Q: The target is a type I restriction endonuclease from Gammaproteobacteria, possibly just one domain of it.

Target sequence: MLGINENTIEQSAIATMQSLGWDYAYGKTILLGCQNEWRERTGEVILKPLLAAAIAKLNPNLPAAEVENVVAMVCRADTGDLAERNRGAYEWLRNGVPYRYQAQGEQKFEVVRLVDFGVPAHNDFRIVNQLDIGGKKGNRIPVLIAFFNGLPVGVFERKYSRKENAYSGKA

Starting minibinder: QYVIDIDDFKEASEDAEEVFSKSGFGLGFQLENSEDGKLIFLAPVKSKKEKKIKLLRYIASSPKDMLKLIENIPYEID

Predicted structure:
Amino acid sequence: MLGINENTIEQSAIATMQSLGWDYAYGKTILLGCQNEWRERTGEVILKPLLAAAIAKLNPNLPAAEVENVVAMVCRADTGDLAERNRGAYEWLRNGVPYRYQAQGEQKFEVVRLVDFGVPAHNDFRIVNQLDIGGKKGNRIPVLIAFFNGLPVGVFERKYSRKENAYSGKA
Amino acid sequence: QYVIDIDDFKEASEDAEEVFSKSGFGLGFQLENSEDGKLIFLAPVKSKKEKKIKLLRYIASSPKDMLKLIENIPYEID
């Protein structure tokens, strides 16, 4: 018996990532009304409540309405240049989001932090399996997604699973 | 360092492309060899010679390692 199936590979990856410091959640429980109410509908990828909580914690002078606006900015779908959008998202992750708003008649400017590089324990580091993220070509359910504070930062690649399952020629 | 064309990456990973299209993230981060506990981080950098965005391939394992990589990736390469 080769012991090759997707569930075995998935469970091995989860255990490995947990041993390296990642928390875990079962993707089918990530929905309003379930154990982890981190999204309102299937198909959403950014776990908005986790992101909002992190922004509020890391930026204590930012009013709650502005936290929601920054979450909306980060979650905005964009059909522009893929590479430039990805670079912009990376720059926001690393440097924070430059944000201007009006409060009490004054124009305010903050660089809104999305992750805490100084104190890693202040962040939520989480891997999620079985998350239905939807898609134009039908539903997609990646084996595993890694999140920083609700932001997707990594996706499991089946390339090694197919290699171990002897699916030659699919590389 | 290994430099990847973004179009080659999109062809290889439909799951990552869907995550990116919905979030703007994911193309800078990828898990390639989960059985070894390695995460592939694809950092978007500007190539001075080609005057366009390329992806540098890094390997990380723990969330602390990924944070450290994110802090130290260059904005530009030759």

A: Every structure and outcome here is a computed prediction, with nothing measured.

Q: The first mutant combines V19I in the binder's first helix with E71K in its second. V19 touches target P152 and V155, while E71 lies against target F117 and makes a backbone hydrogen bond to R94. How does it fare?

A: It ranks about level with the starting design, which stays in place. I19 additionally reaches target I133 and I145. K71 keeps the same contacts, probably because they don't depend on its charge.

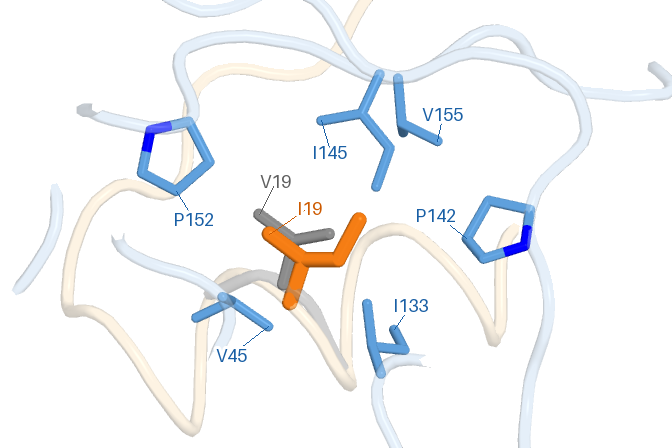
V19I, with the old side chain gray, the new one orange, and target residues including I133, I145, P152 and V155 blue. Only one of the repeated predictions is pictured each time, with dashes for its possible hydrogen bonds; the text counts only contacts that most of the models share.

Q: What about F29M, in the binder's second strand? The phenylalanine rests on target L93 and V153.

A: The ranking hardly moves, so F29 stays. Methionine touches target A146 and G154 instead and forms a backbone-to-backbone hydrogen bond with V155, apparently an even trade.

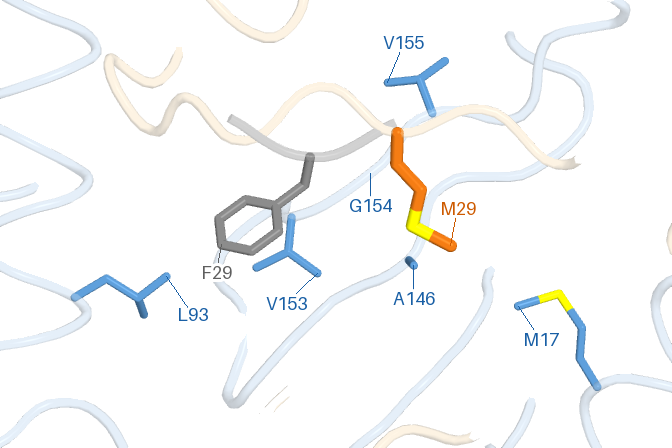
F29M among target L93, A146, V153, G154 and V155.

Q: Binder E14, in the first helix, forms a salt bridge with target R140. What does E14W do?

A: It ranks about the same and isn't kept. Tryptophan only grazes target R140 and E157, which suggests that this salt bridge is dispensable.

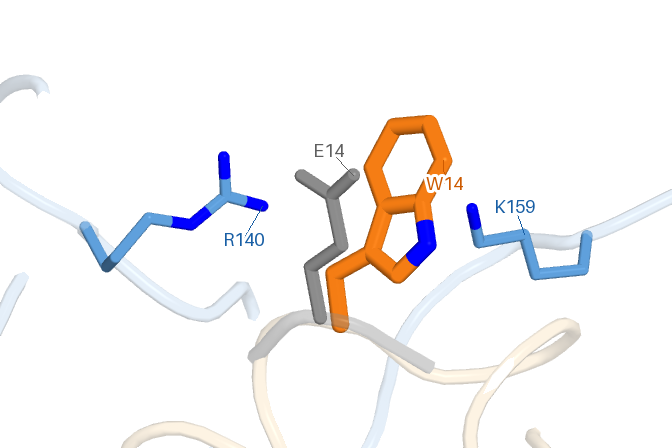
E14W with target R140 and K159.

Q: And E18Q, a turn along that helix, where the glutamate lies against target I133, G135 and R140?

A: There is no real difference, and E18 remains. Glutamine still touches target R140 and hydrogen-bonds to the backbone of I133 and G138. Binder K22 loses its own bond to target I133, which may cancel the gain.

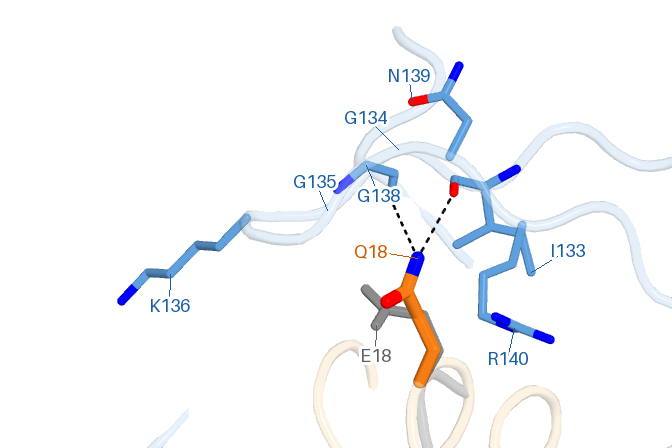
E18Q beside target I133, G135, G138 and R140.

Q: Near the start of the same helix, binder I6 touches target A83. How does I6Y compare?

A: This mutant ranks higher and becomes the best design so far. Tyrosine keeps the contact with target A83 and also reaches N86, forming a hydrogen bond. Binder P44 and Y75 gain backbone hydrogen bonds to target R87. A longer side chain with a polar tip may suit this partly polar surface.

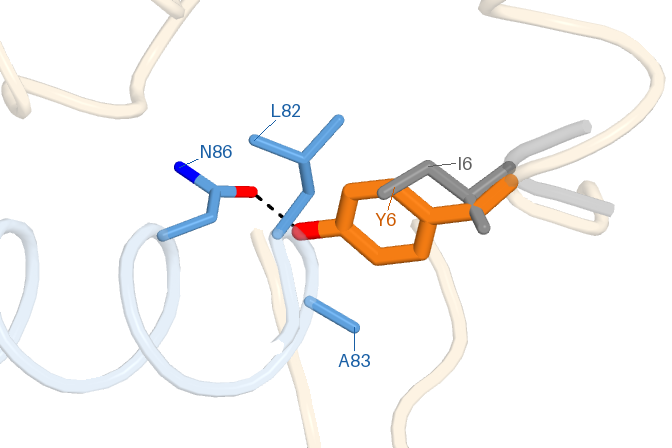
I6Y with target L82, A83 and N86.

Q: Next come S13F in the first helix and N33I in the second strand. Binder S13 hydrogen-bonds to target E157, and N33 has no consistent partner. What happens?

A: The pair ranks higher, and both mutations are carried forward. F13 lies against target E157 and Y160, and I33 meets target A13, T16 and F156, although binder Y6 loses its bond to target N86. Burying more nonpolar surface is a plausible reason, but neither mutation can be credited alone.

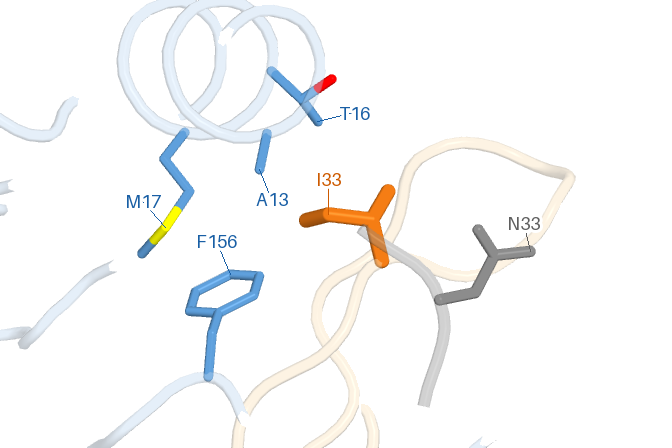
N33I with target A13, T16, M17 and F156.

Q: What of L39W with S61M? Binder L39, in the third strand, sits against target M17 and W22, and S61, in a loop, just brushes target L20.

A: This one ranks far lower and is dropped. The binder shifts on the target, with W39 now against target I9, S12 and A13, and M61 making a backbone hydrogen bond to target W22. Binder F25 loses target W92, and binder F29 loses its packing against target Y90 and V153. Tryptophan may be too bulky for the leucine's place, though S61M could contribute.

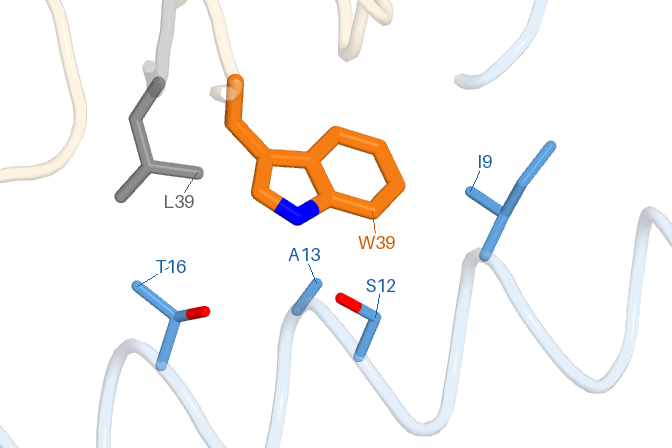
L39W near target I9, S12, A13 and T16, with the old binder laid onto the new pose.

Q: Binder D8, in the first helix, hydrogen-bonds to target Y167 and has a backbone hydrogen bond with K163. Does D8E matter?

A: It roughly ties with the best design so far, so D8 stays. Glutamate only skims those target residues, which suggests the original bonds add little.

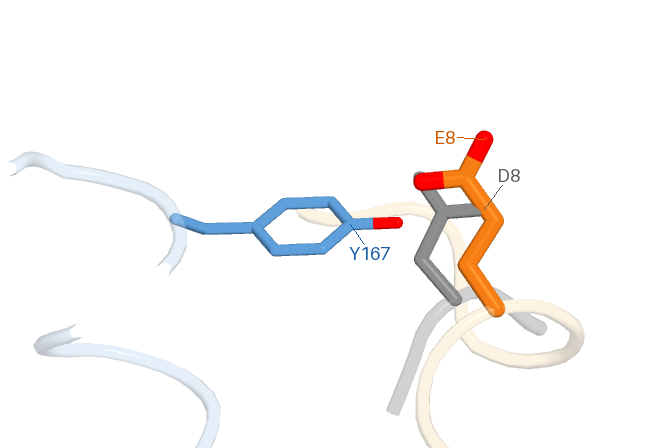
D8E beside target Y167.

Q: How about two loop mutations, F25Y and S61F? Binder F25 nestles among target V74, A89, W92, L93, L114 and L151, while S61 lightly touches target L20.

A: Together they rank lower, and neither is kept. Y25 retains only target A89, while F61 rests on target L20 and makes a backbone hydrogen bond to W22. A hydroxyl is probably unwelcome in so greasy a pocket, but a cost from enlarging binder position 61 can't be excluded.

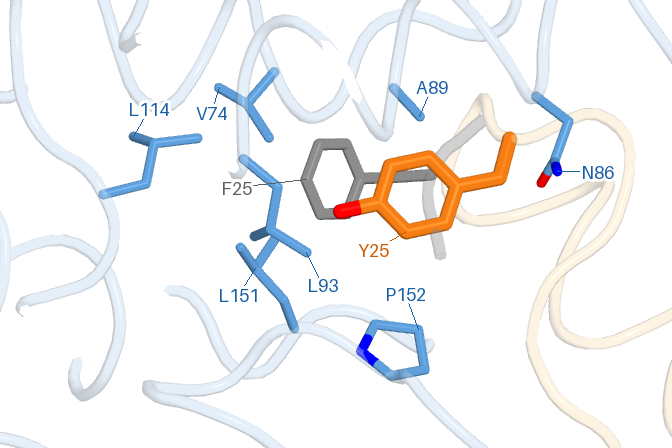
F25Y with target V74, A89, L93, L114 and L151.

Q: In the second helix, binder I70 contacts target L93, F117 and F148, with a backbone hydrogen bond to R94. Where does I70D land?

A: Far lower, so isoleucine stays. Aspartate touches only target Y90, and binder I73 also loses its backbone bond to target R94. The likely cause is that a short, charged side chain cannot cover this hydrophobic patch and is costly to remove from water.

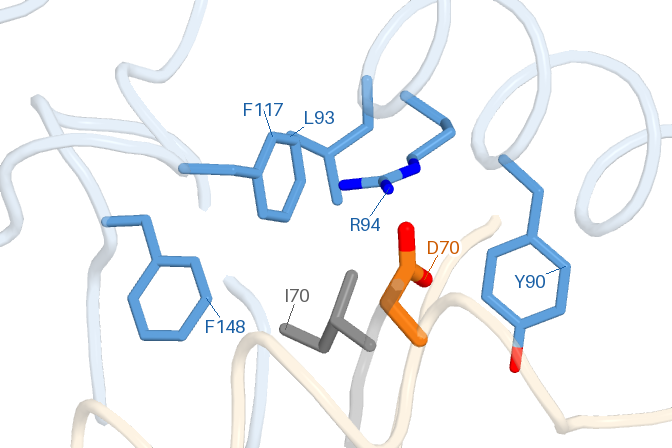
I70D with target Y90, L93, R94, F117 and F148.

Q: And Y75F, in the binder's C-terminal loop, where tyrosine lies along target R87, Y90 and E91?

A: The rank is essentially unchanged, and Y75 remains. Phenylalanine keeps those contacts and adds target R94, so the hydroxyl appears unnecessary.

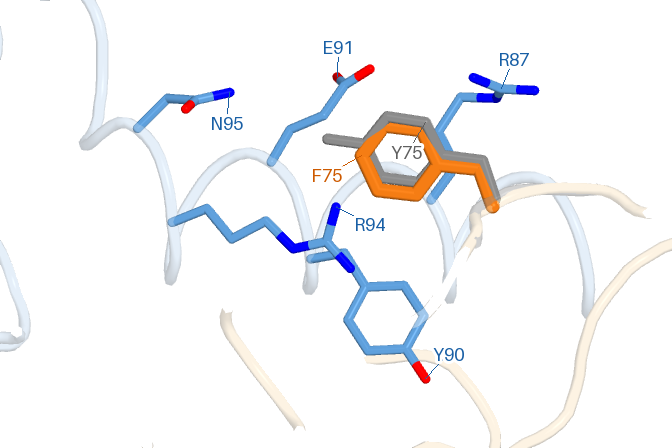
Y75F alongside target R87, Y90, E91 and R94.

Q: Binder Q30, in the second strand, leans on target E157. What comes of Q30L?

A: It ranks higher and joins the best design so far. Leucine itself only grazes target V155, so its own contacts don't explain the result. Neighboring binder F29 gains a backbone-to-backbone hydrogen bond with target V153, and binder I33 reaches target M17. The strand may sit better, even though binder E14 loses a salt bridge to target K159.

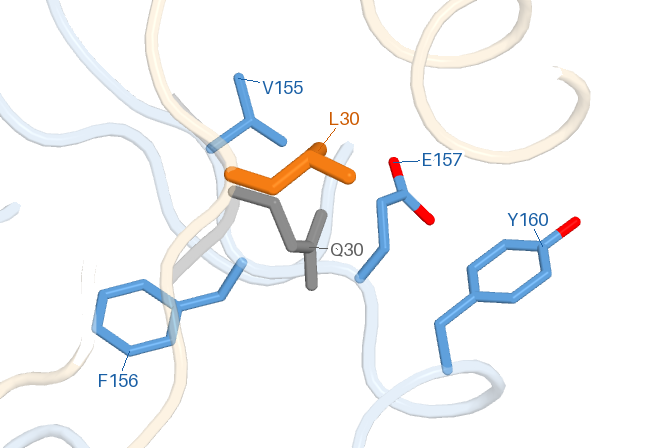
Q30L near target V155, F156, E157 and Y160.

Q: What about L42N in the third strand, where the binder's leucine makes no lasting contact with the target?

A: The two designs rank about equally, and L42 is retained. Asparagine finds no steady partner either, which probably explains the indifference.

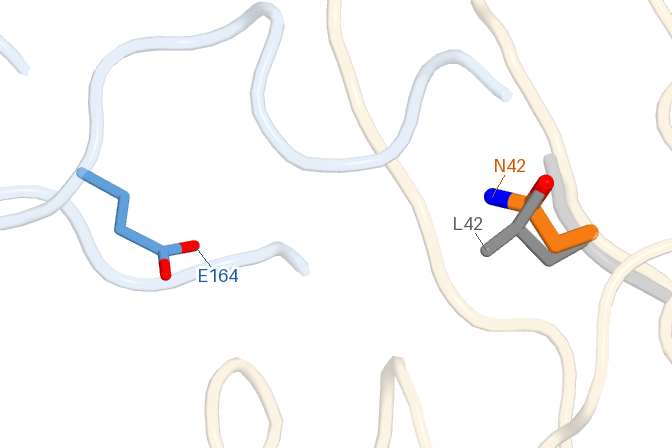
L42N with target E164.

Q: Binder F29 now touches target Y90 and pairs its backbone with V153 and V155. How does F29Y do?

A: It comes out about even and isn't adopted. Tyrosine preserves the pairing and adds a hydrogen bond to target Y90, while binder P44 loses its backbone bond to that residue. One may offset the other.

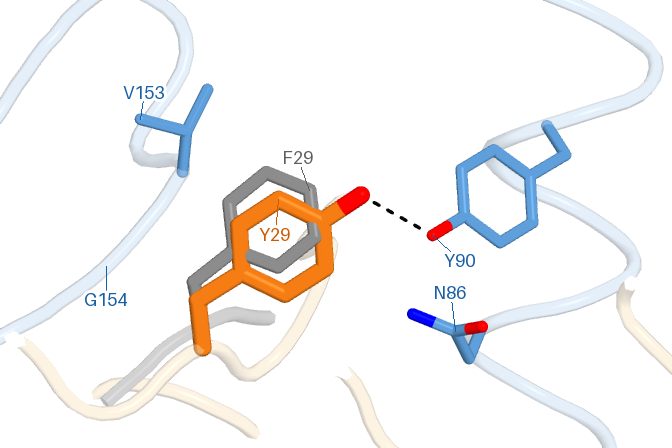
F29Y among target N86, Y90, V153 and G154.

Q: Suppose V19H comes with I70V. Binder V19 touches target I133, I145, P152 and V155. Binder I70 touches target R94, F117 and F148, with a backbone bond to R94.

A: The ranking holds steady, and neither is carried forward. H19 swaps target P152 for P142, and V70 keeps only target F148. Valine is smaller but still nonpolar, which may be why it is tolerated where aspartate is not.

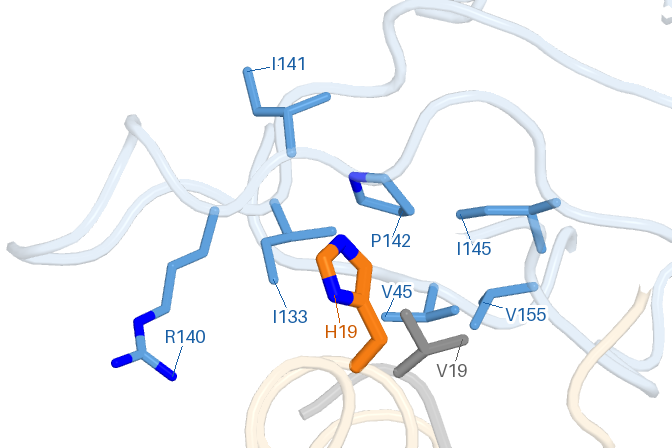
V19H amid target I133, P142, I145 and V155.

Q: Binder I40, in the third strand, has no regular contact with the target. What is the effect of I40R?

A: It ranks neither clearly higher nor lower, so I40 stays. Arginine forms a salt bridge with target E164, but such pairs often add little when water competes for them, as may happen here.

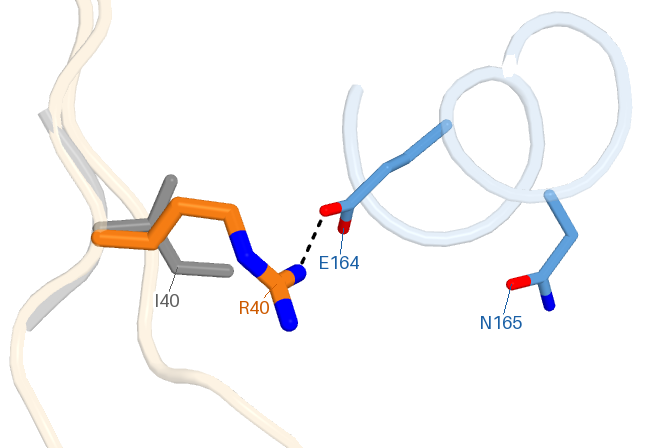
I40R with target E164 and N165.

Q: What about F20S together with E71K? Binder F20, in the first helix, lies across target P152, V153, G154 and V155. Binder E71 still touches target F117 and has its backbone bond to R94.

A: This mutant ranks higher, and both mutations are kept. S20 hydrogen-bonds to target R85, and K71 preserves the glutamate's contacts. Elsewhere, binder K46 gains a salt bridge with target D81, and binder I33 a backbone hydrogen bond to target Y160. Removing the bulky ring may let the binder settle differently. E71K makes no evident difference when paired with V19I, but neither mutation appears alone, so the credit belongs to the pair.

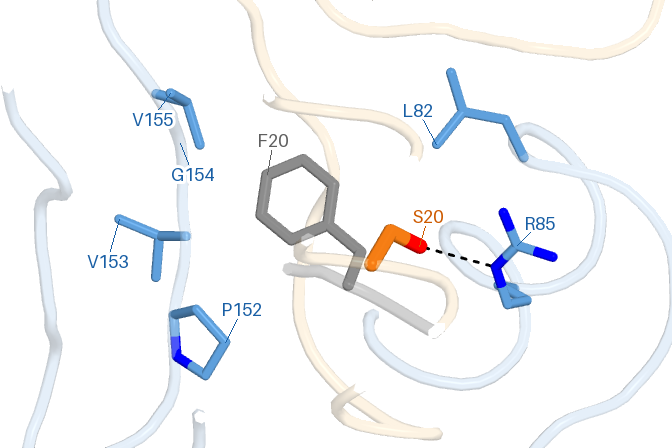
F20S with target L82, R85, P152, V153 and V155.

Q: And F29L with I70V? Binder F29 touches target Y90 and V153 and pairs with the backbone of V153 and V155. Binder I70 touches target F148 and has a backbone bond to R94.

A: It ranks alongside the best design so far, without replacing it. L29 loses target Y90 but keeps the pairing, while V70 moves from target F148 to Y90 and retains its bond to R94. The surviving backbone bonds may matter more than the exact shapes of these nonpolar side chains.

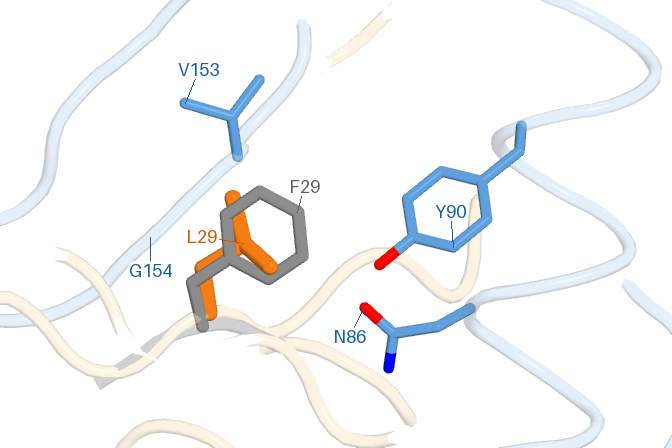
F29L beside target N86, Y90, V153 and G154.

Q: Which design is best overall?

A: The one carrying I6Y, S13F, F20S, Q30L, N33I and E71K. It ranks far higher than the start, and its interface is predicted with confidence.

Final sequence: QYVIDYDDFKEAFEDAEEVSSKSGFGLGFLLEISEDGKLIFLAPVKSKKEKKIKLLRYIASSPKDMLKLIKNIPYEID

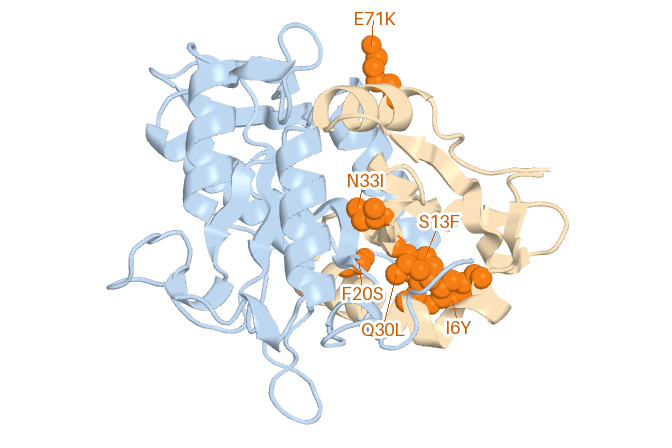
The whole final complex, with the target pale blue, the binder pale orange and the side chains that differ from the start as orange spheres.

Q: What does this target want from a binder?

A: The predictions favor a strand that pairs with the backbone of target V153 and V155 through binder positions 29 and 31, with nonpolar anchors around it. Binder F25 fills the pocket formed by target V74, A89, W92, L93 and L151. Binder I33 and L39 cover the patch around target M17, while binder M66, L67 and I70 gather on target F148. Position 29 accepts several aromatic or aliphatic side chains, and position 30 does better with leucine than glutamine.

In the binder's first helix, the predictions favor tyrosine at 6 and, each as part of a pair, phenylalanine at 13 and serine at 20. Both rings end up against target L82, and the serine bonds to target R85. Backbone hydrogen bonds from binder positions 70, 71 and 73 to target R94 complete the modelled interface.

The clearest thing to avoid is aspartate at binder position 70, where a branched nonpolar residue is favored. Tyrosine at 25 and tryptophan at 39 are also suspect, though each comes with a larger residue at 61, which could share the blame. An added hydrogen bond or salt bridge, as at binder positions 18, 29 and 40, is not enough by itself to improve predicted binding.